# Exploring a minibinder interface on a CoA-binding protein

The target is a CoA-binding protein from Myxococcia, or possibly one domain of it.

Target sequence: MGLKEEFVAEKSLAIVGVSRTRGFGNLALKELRAKGYEVFPVNAKAETVEGERCFKSLDELPKTVGGVITVVPPAQTEKVVEDCVRLGIKRVWMQQGSESPGAIKLCEEKGIPAVHGACVMMYAQPAGFHKFHAFVWKLLGKL

Starting binder, 80 residues: SIRRIIRRLMRIIERLMRILLRRAGYRSMEHFLYGDYADEDYDDDDDEDGEGSEETIELEKMIYYLYQIYTILEHILNRL

Structure prediction before any mutation:
């Protein structure tokens, strides 16, 4: 079982990079919840996201959170991973466009399984188009 | 050539994404991808405040799917 499959097997997740109004992070929050995931929105500058209370930092999250998805620009991802290391977060997914070389190296050095260069929505209980798309992407990865 | 065909498809997809991004009220693909984190002025007065309509959500899904297709084509192009 690969890192991607192991990550999406966690049912309690956090997304760092949701927005007060909208964006990919907000779309991912809604879609993962629709698939039965418990998802905690994190944005240091937001009181609410999607009509719910937003968490200011990873420190506020229940210890049951098994994985953190980053959807922030690469410049901010290393700090998020530093917080994950400090808090003992088991798994990190750096969403497509959120990965940074420093964050990846930090995960390797600290032994945190980290996915990067892939979209979490393609692997989290894919159905219909997502199943086909995830299959195609998996084939391309073997190339 | 296959490379030229792939590049043409990618350009068509880019154009479609620009149209959909504008219609959904996003300034750019970066604004869609990163939201509040896209620039230091993410709390300024832009027009997408309260833009959680059903139409906007469907546009976002279409942008997301087109982006995934674009990245697949880019990956293929880099392997040729």
């Amino acid at each position: 079982m690969g890192l991607k499959e192991e990550f999406v097997a966690e049912k309690s997740l956090a997304i760092v990079g949701v927005s007060r109004t909208r964006g990919f992070g907000n779309l991912a929050l809604k879609e993962l919840r629709a698939k039965g995931y418990e998802v905690f929105p994190v944005n240091a500058k937001a009181e609410t996201v999607e009509g719910e209370r937003c968490f200011k930092s990873l420190d506020e999250l229940p210890k049951t959170v098994g994985g953190v998805i980053t959807v922030v620009p690469p410049a901010q991802t290393e700090k998020v991973v530093e917080d994950c290391v400090r808090l003992g977060i088991k798994r990190v997914w750096m969403q497509q466009g959120s990965e940074s070389p420093g964050a990846i190296k930090l995960c390797e050095e600290k032994g945190i399984p980290a996915v990067h260069g892939a979209c979490v929505m393609m692997y989290a209980q894919p159905a219909g188009f997502h199943k086909f798309h995830a299959f195609v992407w998996k084939l391309l990865g073997k190339l | 050539s296959i490379r030229r065909i792939i590049r043409r498809l990618m350009r068509i997809i880019e154009r479609l994404m620009r149209i959909l991004l504008r219609r959904a009220g996003y300034r750019s693909m970066e604004h869609f991808l990163y939201g509040d984190y896209a620039d230091e002025d993410y709390d300024d007065d832009d027009d997408e405040d309260g833009e959680g309509s059903e139409e906007t959500i469907e546009l976002e899904k279409m942008i997301y799917y087109l982006y995934q297709i674009y990245t697949i084509l880019e990956h293929i192009l880099n392997r040729l």

The site spans the target's loops around S19–R22, N43, V72–P73 and Q96–G97, and helical surfaces bearing F24, E31, M122 and F135. All structures and binding outcomes here are computed, with no experimental measurement behind them.

Each candidate alters the running best, initially the starting binder. Substituted residues belong to the binder, and the residues they contact belong to the target.

## D36M/Y42S

Q: Loop residue D36 forms a salt bridge with target R20 and hydrogen bonds with S19 and N43, while Y42 rests against K45. Is D36M/Y42S predicted to improve on the running best?

A: No, it is a step backward. M36 only grazes S19, and S42 has no lasting contact. Methionine cannot pair with arginine's charge, a likely cost, though the lost tyrosine may also matter.

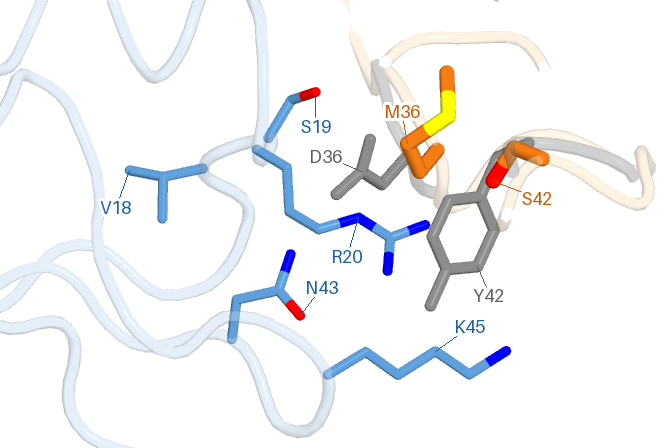
D36M/Y42S beside target S19, R20, N43 and K45, with old side chains gray, new ones orange and target residues blue. Only one of the repeated predictions is pictured each time, with dashes for its possible hydrogen bonds; some don't hold up in repeat predictions, and the text doesn't count them.

## Y37I/R79K

Q: Loop residue Y37 lies against target G17, N43, V72, P73 and Q76; helical R79 just brushes L140 and L143. How does Y37I/R79K affect recognition of the target?

A: Predicted recognition suffers. I37 keeps only V72 and P73, and K79 makes no steady contact. A short, branched side chain probably cannot span the surface the ring covers.

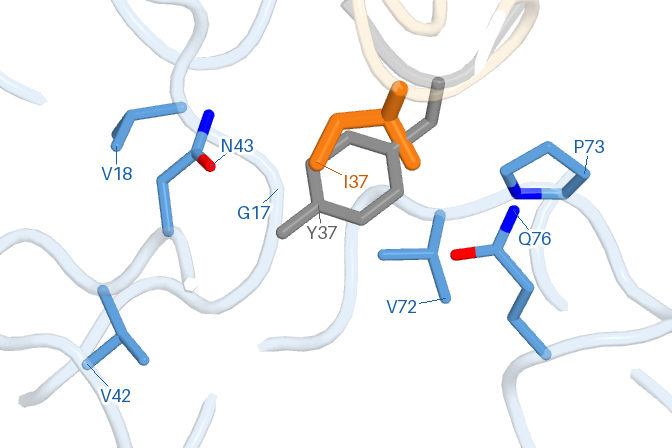
Y37I with target G17, N43, V72, P73 and Q76.

## Y34G/E51Q

Q: Y34, in the binder's second helix, covers target V72, P73 and G97 and hydrogen-bonds to G97's backbone. Helical E51 grazes R22. True or false: Y34G/E51Q would cost some binding.

A: True, and the predicted loss is large. G34 hardly reaches V71 and P73, Q51 loses touch, and binder D36 gives up its backbone bonds with S19 and R20. Removing the ring plausibly unsettles the neighbouring loop too.

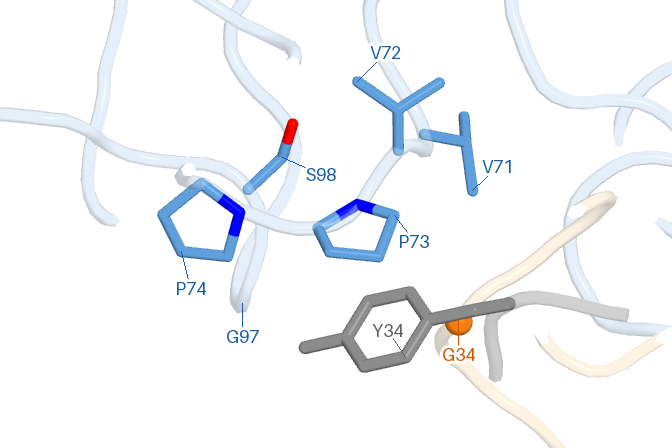
Y34G with target V71, V72, P73 and G97.

## K61R/Q68S

Q: In the binder's fourth helix, K61 forms a salt bridge with target E31, while Q68 hydrogen-bonds to Q96 and touches C119 and M122. Would binding be better or worse after K61R/Q68S?

A: Better, by prediction, and this becomes the running best. R61 keeps the bridge and also packs against E31; S68 keeps the Q96 bond and meets H133. Binder Y64 gains a hydrogen bond to E31, and Y67 settles against Q96. Arginine's broad charged group and serine's compactness may both help.

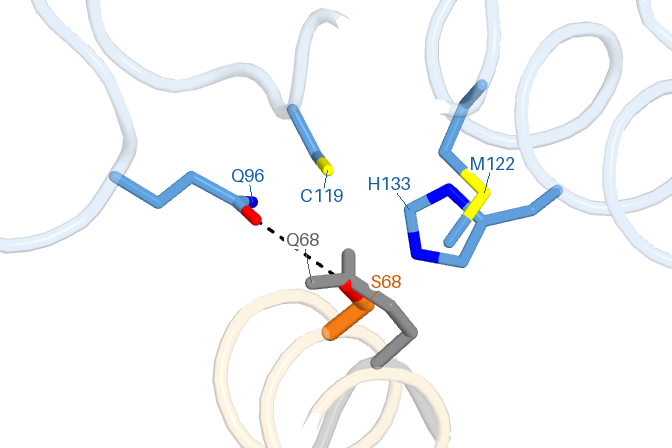
Q68S with target Q96, C119, M122 and H133.

## D36E/D44E

Q: D36 engages target S19, R20 and N43, whereas D44, also in a loop, scarcely meets R20. Is D36E/D44E predicted to be an improvement?

A: Yes, and both substitutions carry forward. E36 preserves aspartate's contacts, E44 lies against R20 and T21, and binder D47 reaches T21, although S68 loses its Q96 bond. The longer acids may reach this target loop more comfortably.

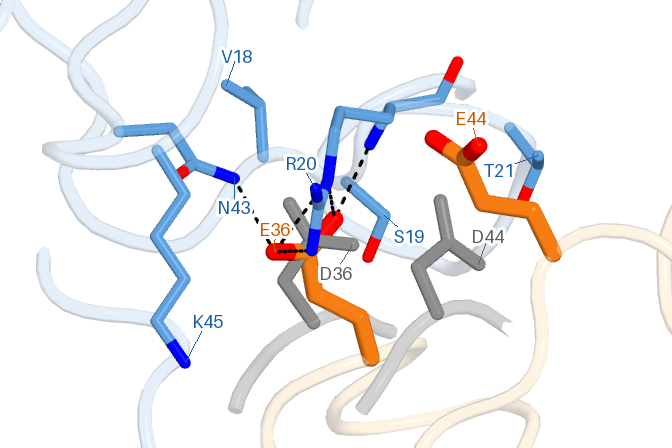
D36E/D44E with target S19, R20, T21 and N43.

## E36D/R61K

Q: E36 holds target S19, R20 and N43, and R61 pairs with E31. What does E36D/R61K do to recognition?

A: Recognition is predicted to decline. D36 makes the same contacts, while K61 keeps its bridge without the extra packing. Binder Y64 loses its bond to E31, and Y26 and E60 lose polar links to R22. Conserving charge apparently does not conserve the surrounding fit.

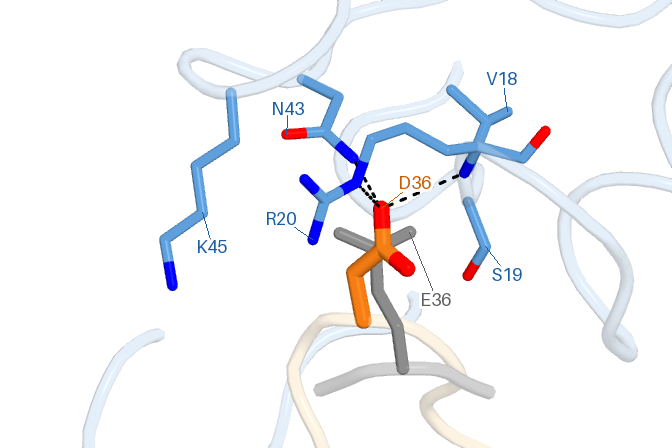
E36D with target S19, R20 and N43.

## E36M/Y65L

Q: E36 bridges to target R20. Y65, in the fourth helix, contacts M122, F129 and F132 and hydrogen-bonds to A127's backbone. True or false: E36M/Y65L would weaken binding.

A: True, the model predicts a loss. M36 finds no stable partner, and L65 retains only M122 and F129. Both the missing charge and the smaller hydrophobic surface could contribute.

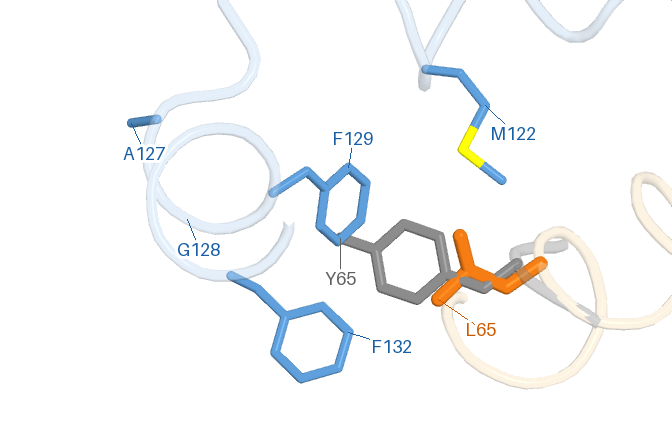
Y65L with target M122, A127, F129 and F132.

## L33Q/E36L

Q: L33, in the second helix, skims target F24, V71 and Q96; E36 bonds with S19, R20 and N43. Is binding better or worse after L33Q/E36L?

A: Worse, as modelled. Q33 remains peripheral, L36 only brushes R20, and binder Y37 slips off G17, N43 and V72. The acid's polar network may help seat the adjacent ring.

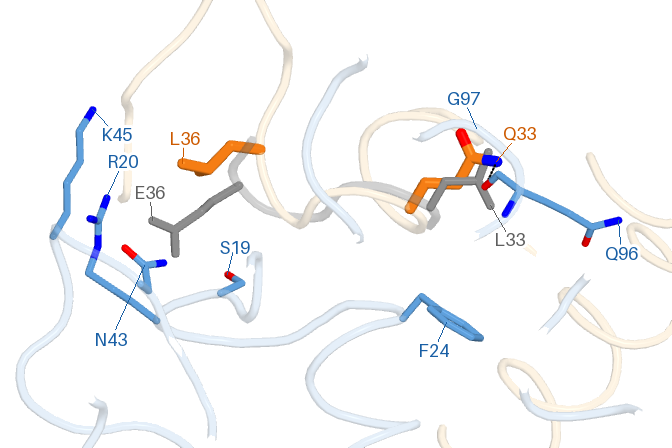
L33Q/E36L with target S19, R20, F24, N43 and Q96.

## E36D/R61E

Q: E36 pairs with target R20, and R61 with target E31. Is E36D/R61E predicted to surpass the running best?

A: No, it is a large step backward. D36 keeps its network, but E61 places a negative charge beside E31. E36D/R61K differs only at position 61 and suffers less, which points to charge repulsion as the added penalty.

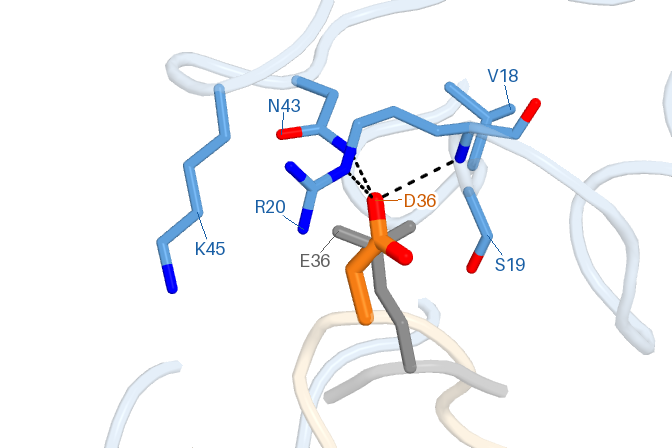
E36D beside target S19, R20, N43 and K45.

## E36Q/D49N

Q: E36 contacts target S19, R20 and N43, while D49, in the third helix, has a backbone hydrogen bond with R22. How does recognition respond to E36Q/D49N?

A: Predicted recognition weakens. Q36 hydrogen-bonds to R20 and N43 but lacks the salt bridge and S19 contacts, and N49 disengages. Neutral amides seem a poor exchange for acids beside this arginine-rich loop.

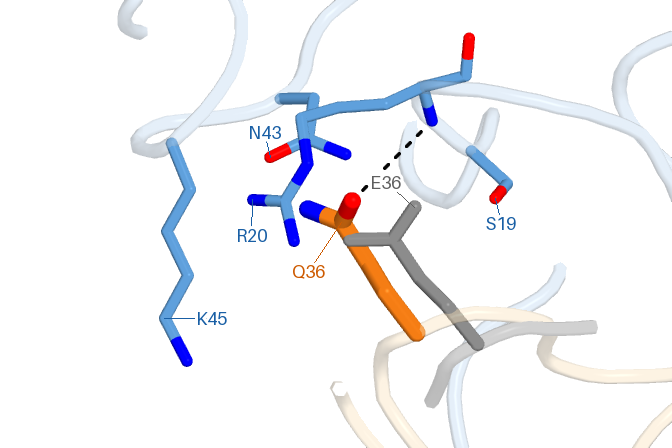
E36Q with target S19, R20 and N43.

## Y37S/M62I

Q: Y37 covers target G17, N43, V72 and P73, and M62, in the fourth helix, leans on F135. True or false: Y37S/M62I would sacrifice some binding.

A: True, predicted binding drops. Neither new residue holds a contact. As with isoleucine, a smaller side chain at 37 probably leaves the patch underfilled, though M62I may share the cost.

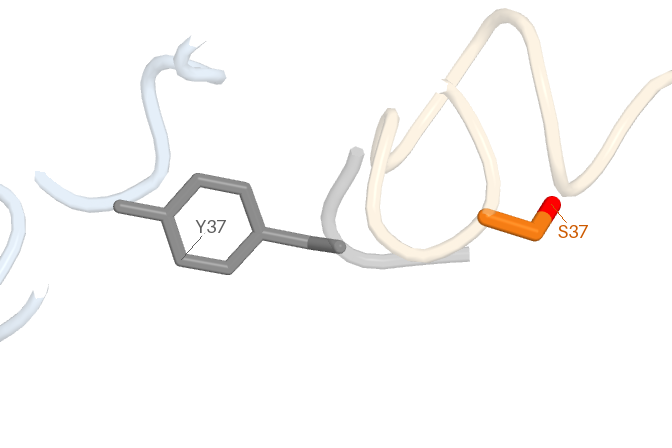
Y37S, with the old binder laid onto the new pose and no target residue near enough to draw.

## F32W/Y64F

Q: F32, in the second helix, meets target F24 through packing and a backbone hydrogen bond. Y64, in the fourth, contacts F24, L27, C119 and M121 and hydrogen-bonds to E31. Would F32W/Y64F bind better or worse?

A: Far worse, according to the prediction. W32 keeps its contacts and adds G23; F64 loses the E31 bond but adds M122 and H130. Binder Y26 and D49 lose hydrogen bonds with R22. Tryptophan's bulk may shift the fit, but the contacts do not readily explain so large a drop.

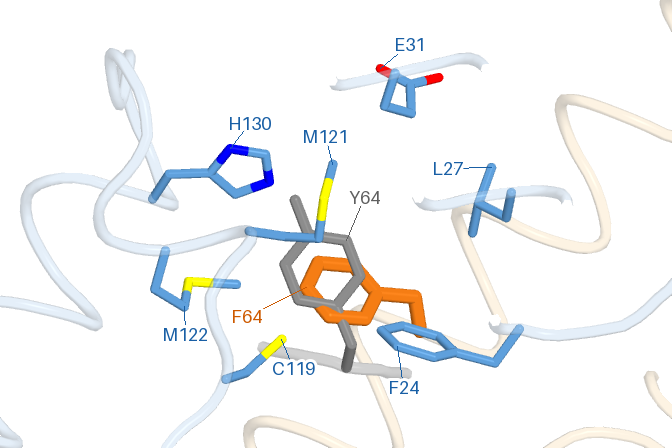
Y64F with target F24, L27, E31, C119, M121 and M122.

## F32M/Y67L

Q: F32 sits against target F24, and Y67, in the fourth helix, against Q96. Is F32M/Y67L predicted to be an advance?

A: No, it falls behind. M32 keeps the backbone bond to F24 but loses the packing; L67 stays on Q96 and adds a backbone hydrogen bond. Binder Y26, D49 and E60 lose polar links to R22. Phenylalanine may fit against F24 better than a flexible chain does.

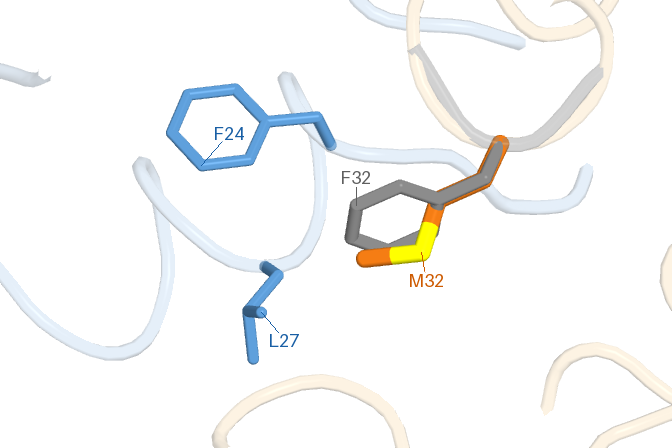
F32M with target F24 and L27.

## Y64A/I72N

Q: Y64 touches target F24, L27, C119 and M121 and bonds to E31. I72, further along the same helix, currently has no steady contact. How does Y64A/I72N affect recognition?

A: Predicted recognition improves, giving a new running best. A64 touches only F24, while N72 hydrogen-bonds to Q96. Binder E58 gains a salt bridge with K138, E60 meets L27, and Y65 meets M121. Removing the ring may let the helix reseat, with asparagine supplying a polar partner for Q96. Tyrosine's bond to E31 appears dispensable here.

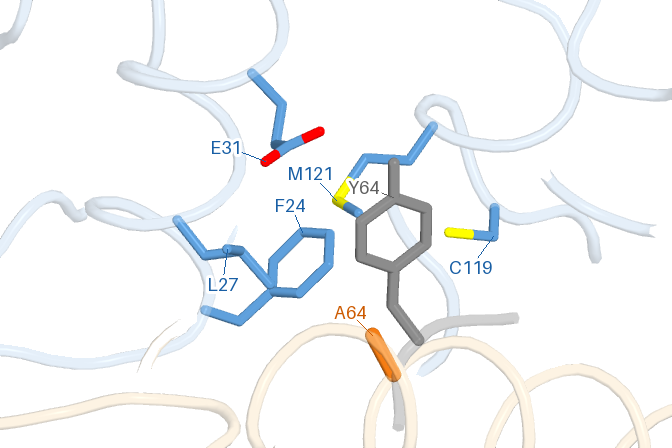
Y64A with target F24, L27, E31, C119 and M121.

## M62Q/N72R

Q: M62 now rests on target F135 and K138, and N72 bonds to Q96. True or false: M62Q/N72R would cost binding.

A: True, the predicted loss is severe. The model cannot place this binder reliably, so its contacts are unknown. Arginine might be too long for the space near Q96, but that is conjecture.

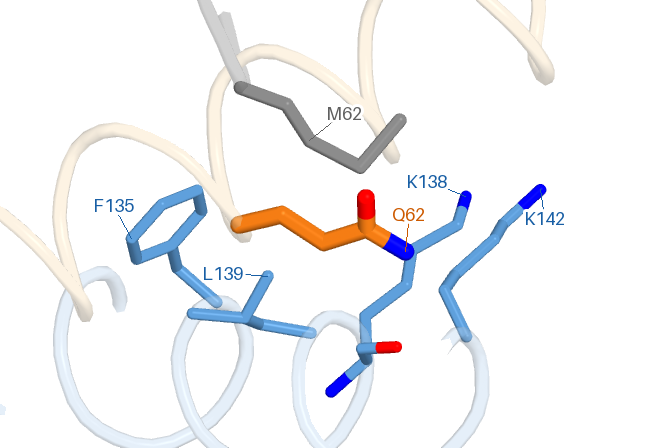
M62Q with target F135, K138, L139 and K142, the variant laid onto the earlier design's pose.

## E36D/S68Q

Q: E36 engages target S19, R20 and N43, and S68 again hydrogen-bonds to Q96. Is binding better or worse after E36D/S68Q?

A: It is expected to be worse. D36 preserves the network, while Q68 packs against Q96 and C119 and moves its hydrogen bond to C119's backbone. Binder Y65 loses M121 and F135, and E44 loses T21. Glutamine may displace the helix, or the shorter acid may tug on the loop.

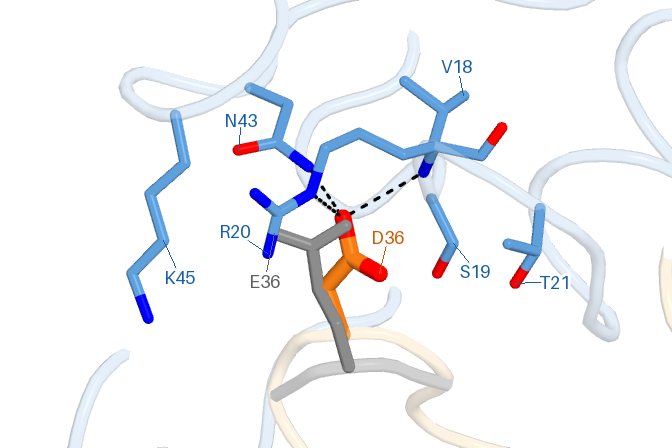
E36D with target S19, R20, T21 and N43.

## M62E/Y65F

Q: M62 contacts target F135 and K138, and Y65 contacts M121, M122 and F135. Is M62E/Y65F predicted to improve on the running best?

A: No, the two are roughly equal, and the running best stays. E62 still touches F135, and F65 lies against M122 and H133. Binder E58 loses its K138 bridge, while R61 gains F129. Keeping a ring at 65 may preserve enough packing, and methionine at 62 seems replaceable.

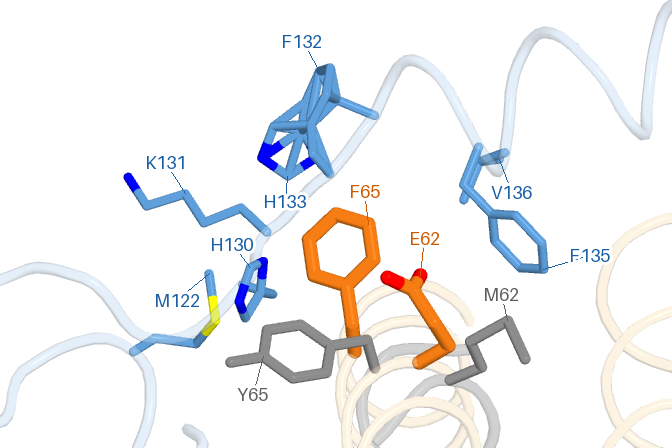
M62E/Y65F with target M122, F132, H133 and F135.

## The resulting design

The best design overall carries D36E/D44E/K61R/Y64A/Q68S/I72N. It is predicted to bind far better than the starting binder, with a confidently modelled interface.

Final sequence: SIRRIIRRLMRIIERLMRILLRRAGYRSMEHFLYGEYADEDYDEDDDEDGEGSEETIELERMIAYLYSIYTNLEHILNRL

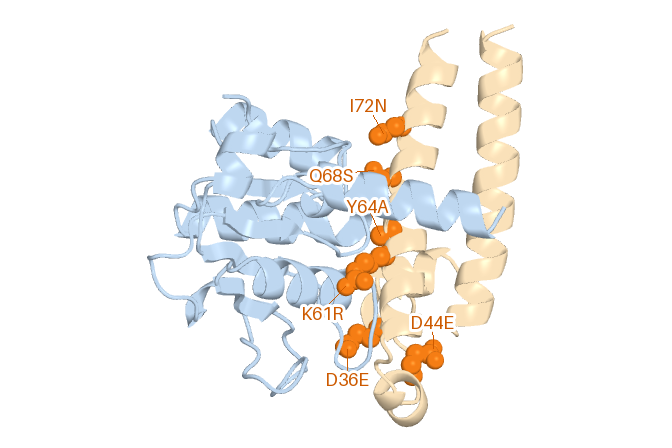
The final complex, with the target pale blue, the binder pale orange and side chains that differ from the start as orange spheres.

## What this target wants

Because substitutions come in pairs, individual preferences are inferences. Along the target's loops, the predictions favor an acid at binder position 36, preferably glutamate, facing S19, R20 and N43, with E44 near T21. They also favor keeping Y34 and Y37 over target V72 and P73, and F32 against F24.

On the binder's fourth helix, they favor arginine at 61 opposite target E31, alanine at 64, an aromatic ring at 65 against M122, and compact polar residues at 68 and 72 facing Q96. Binder E58 and E60 complement target K138 and R22.

The predictions argue against neutralising position 36, shrinking the rings at 34 and 37, placing an acid at 61, and the F32W/Y64F and M62Q/N72R pairs. They reward matched charges and a comfortable fit more than sheer side-chain bulk.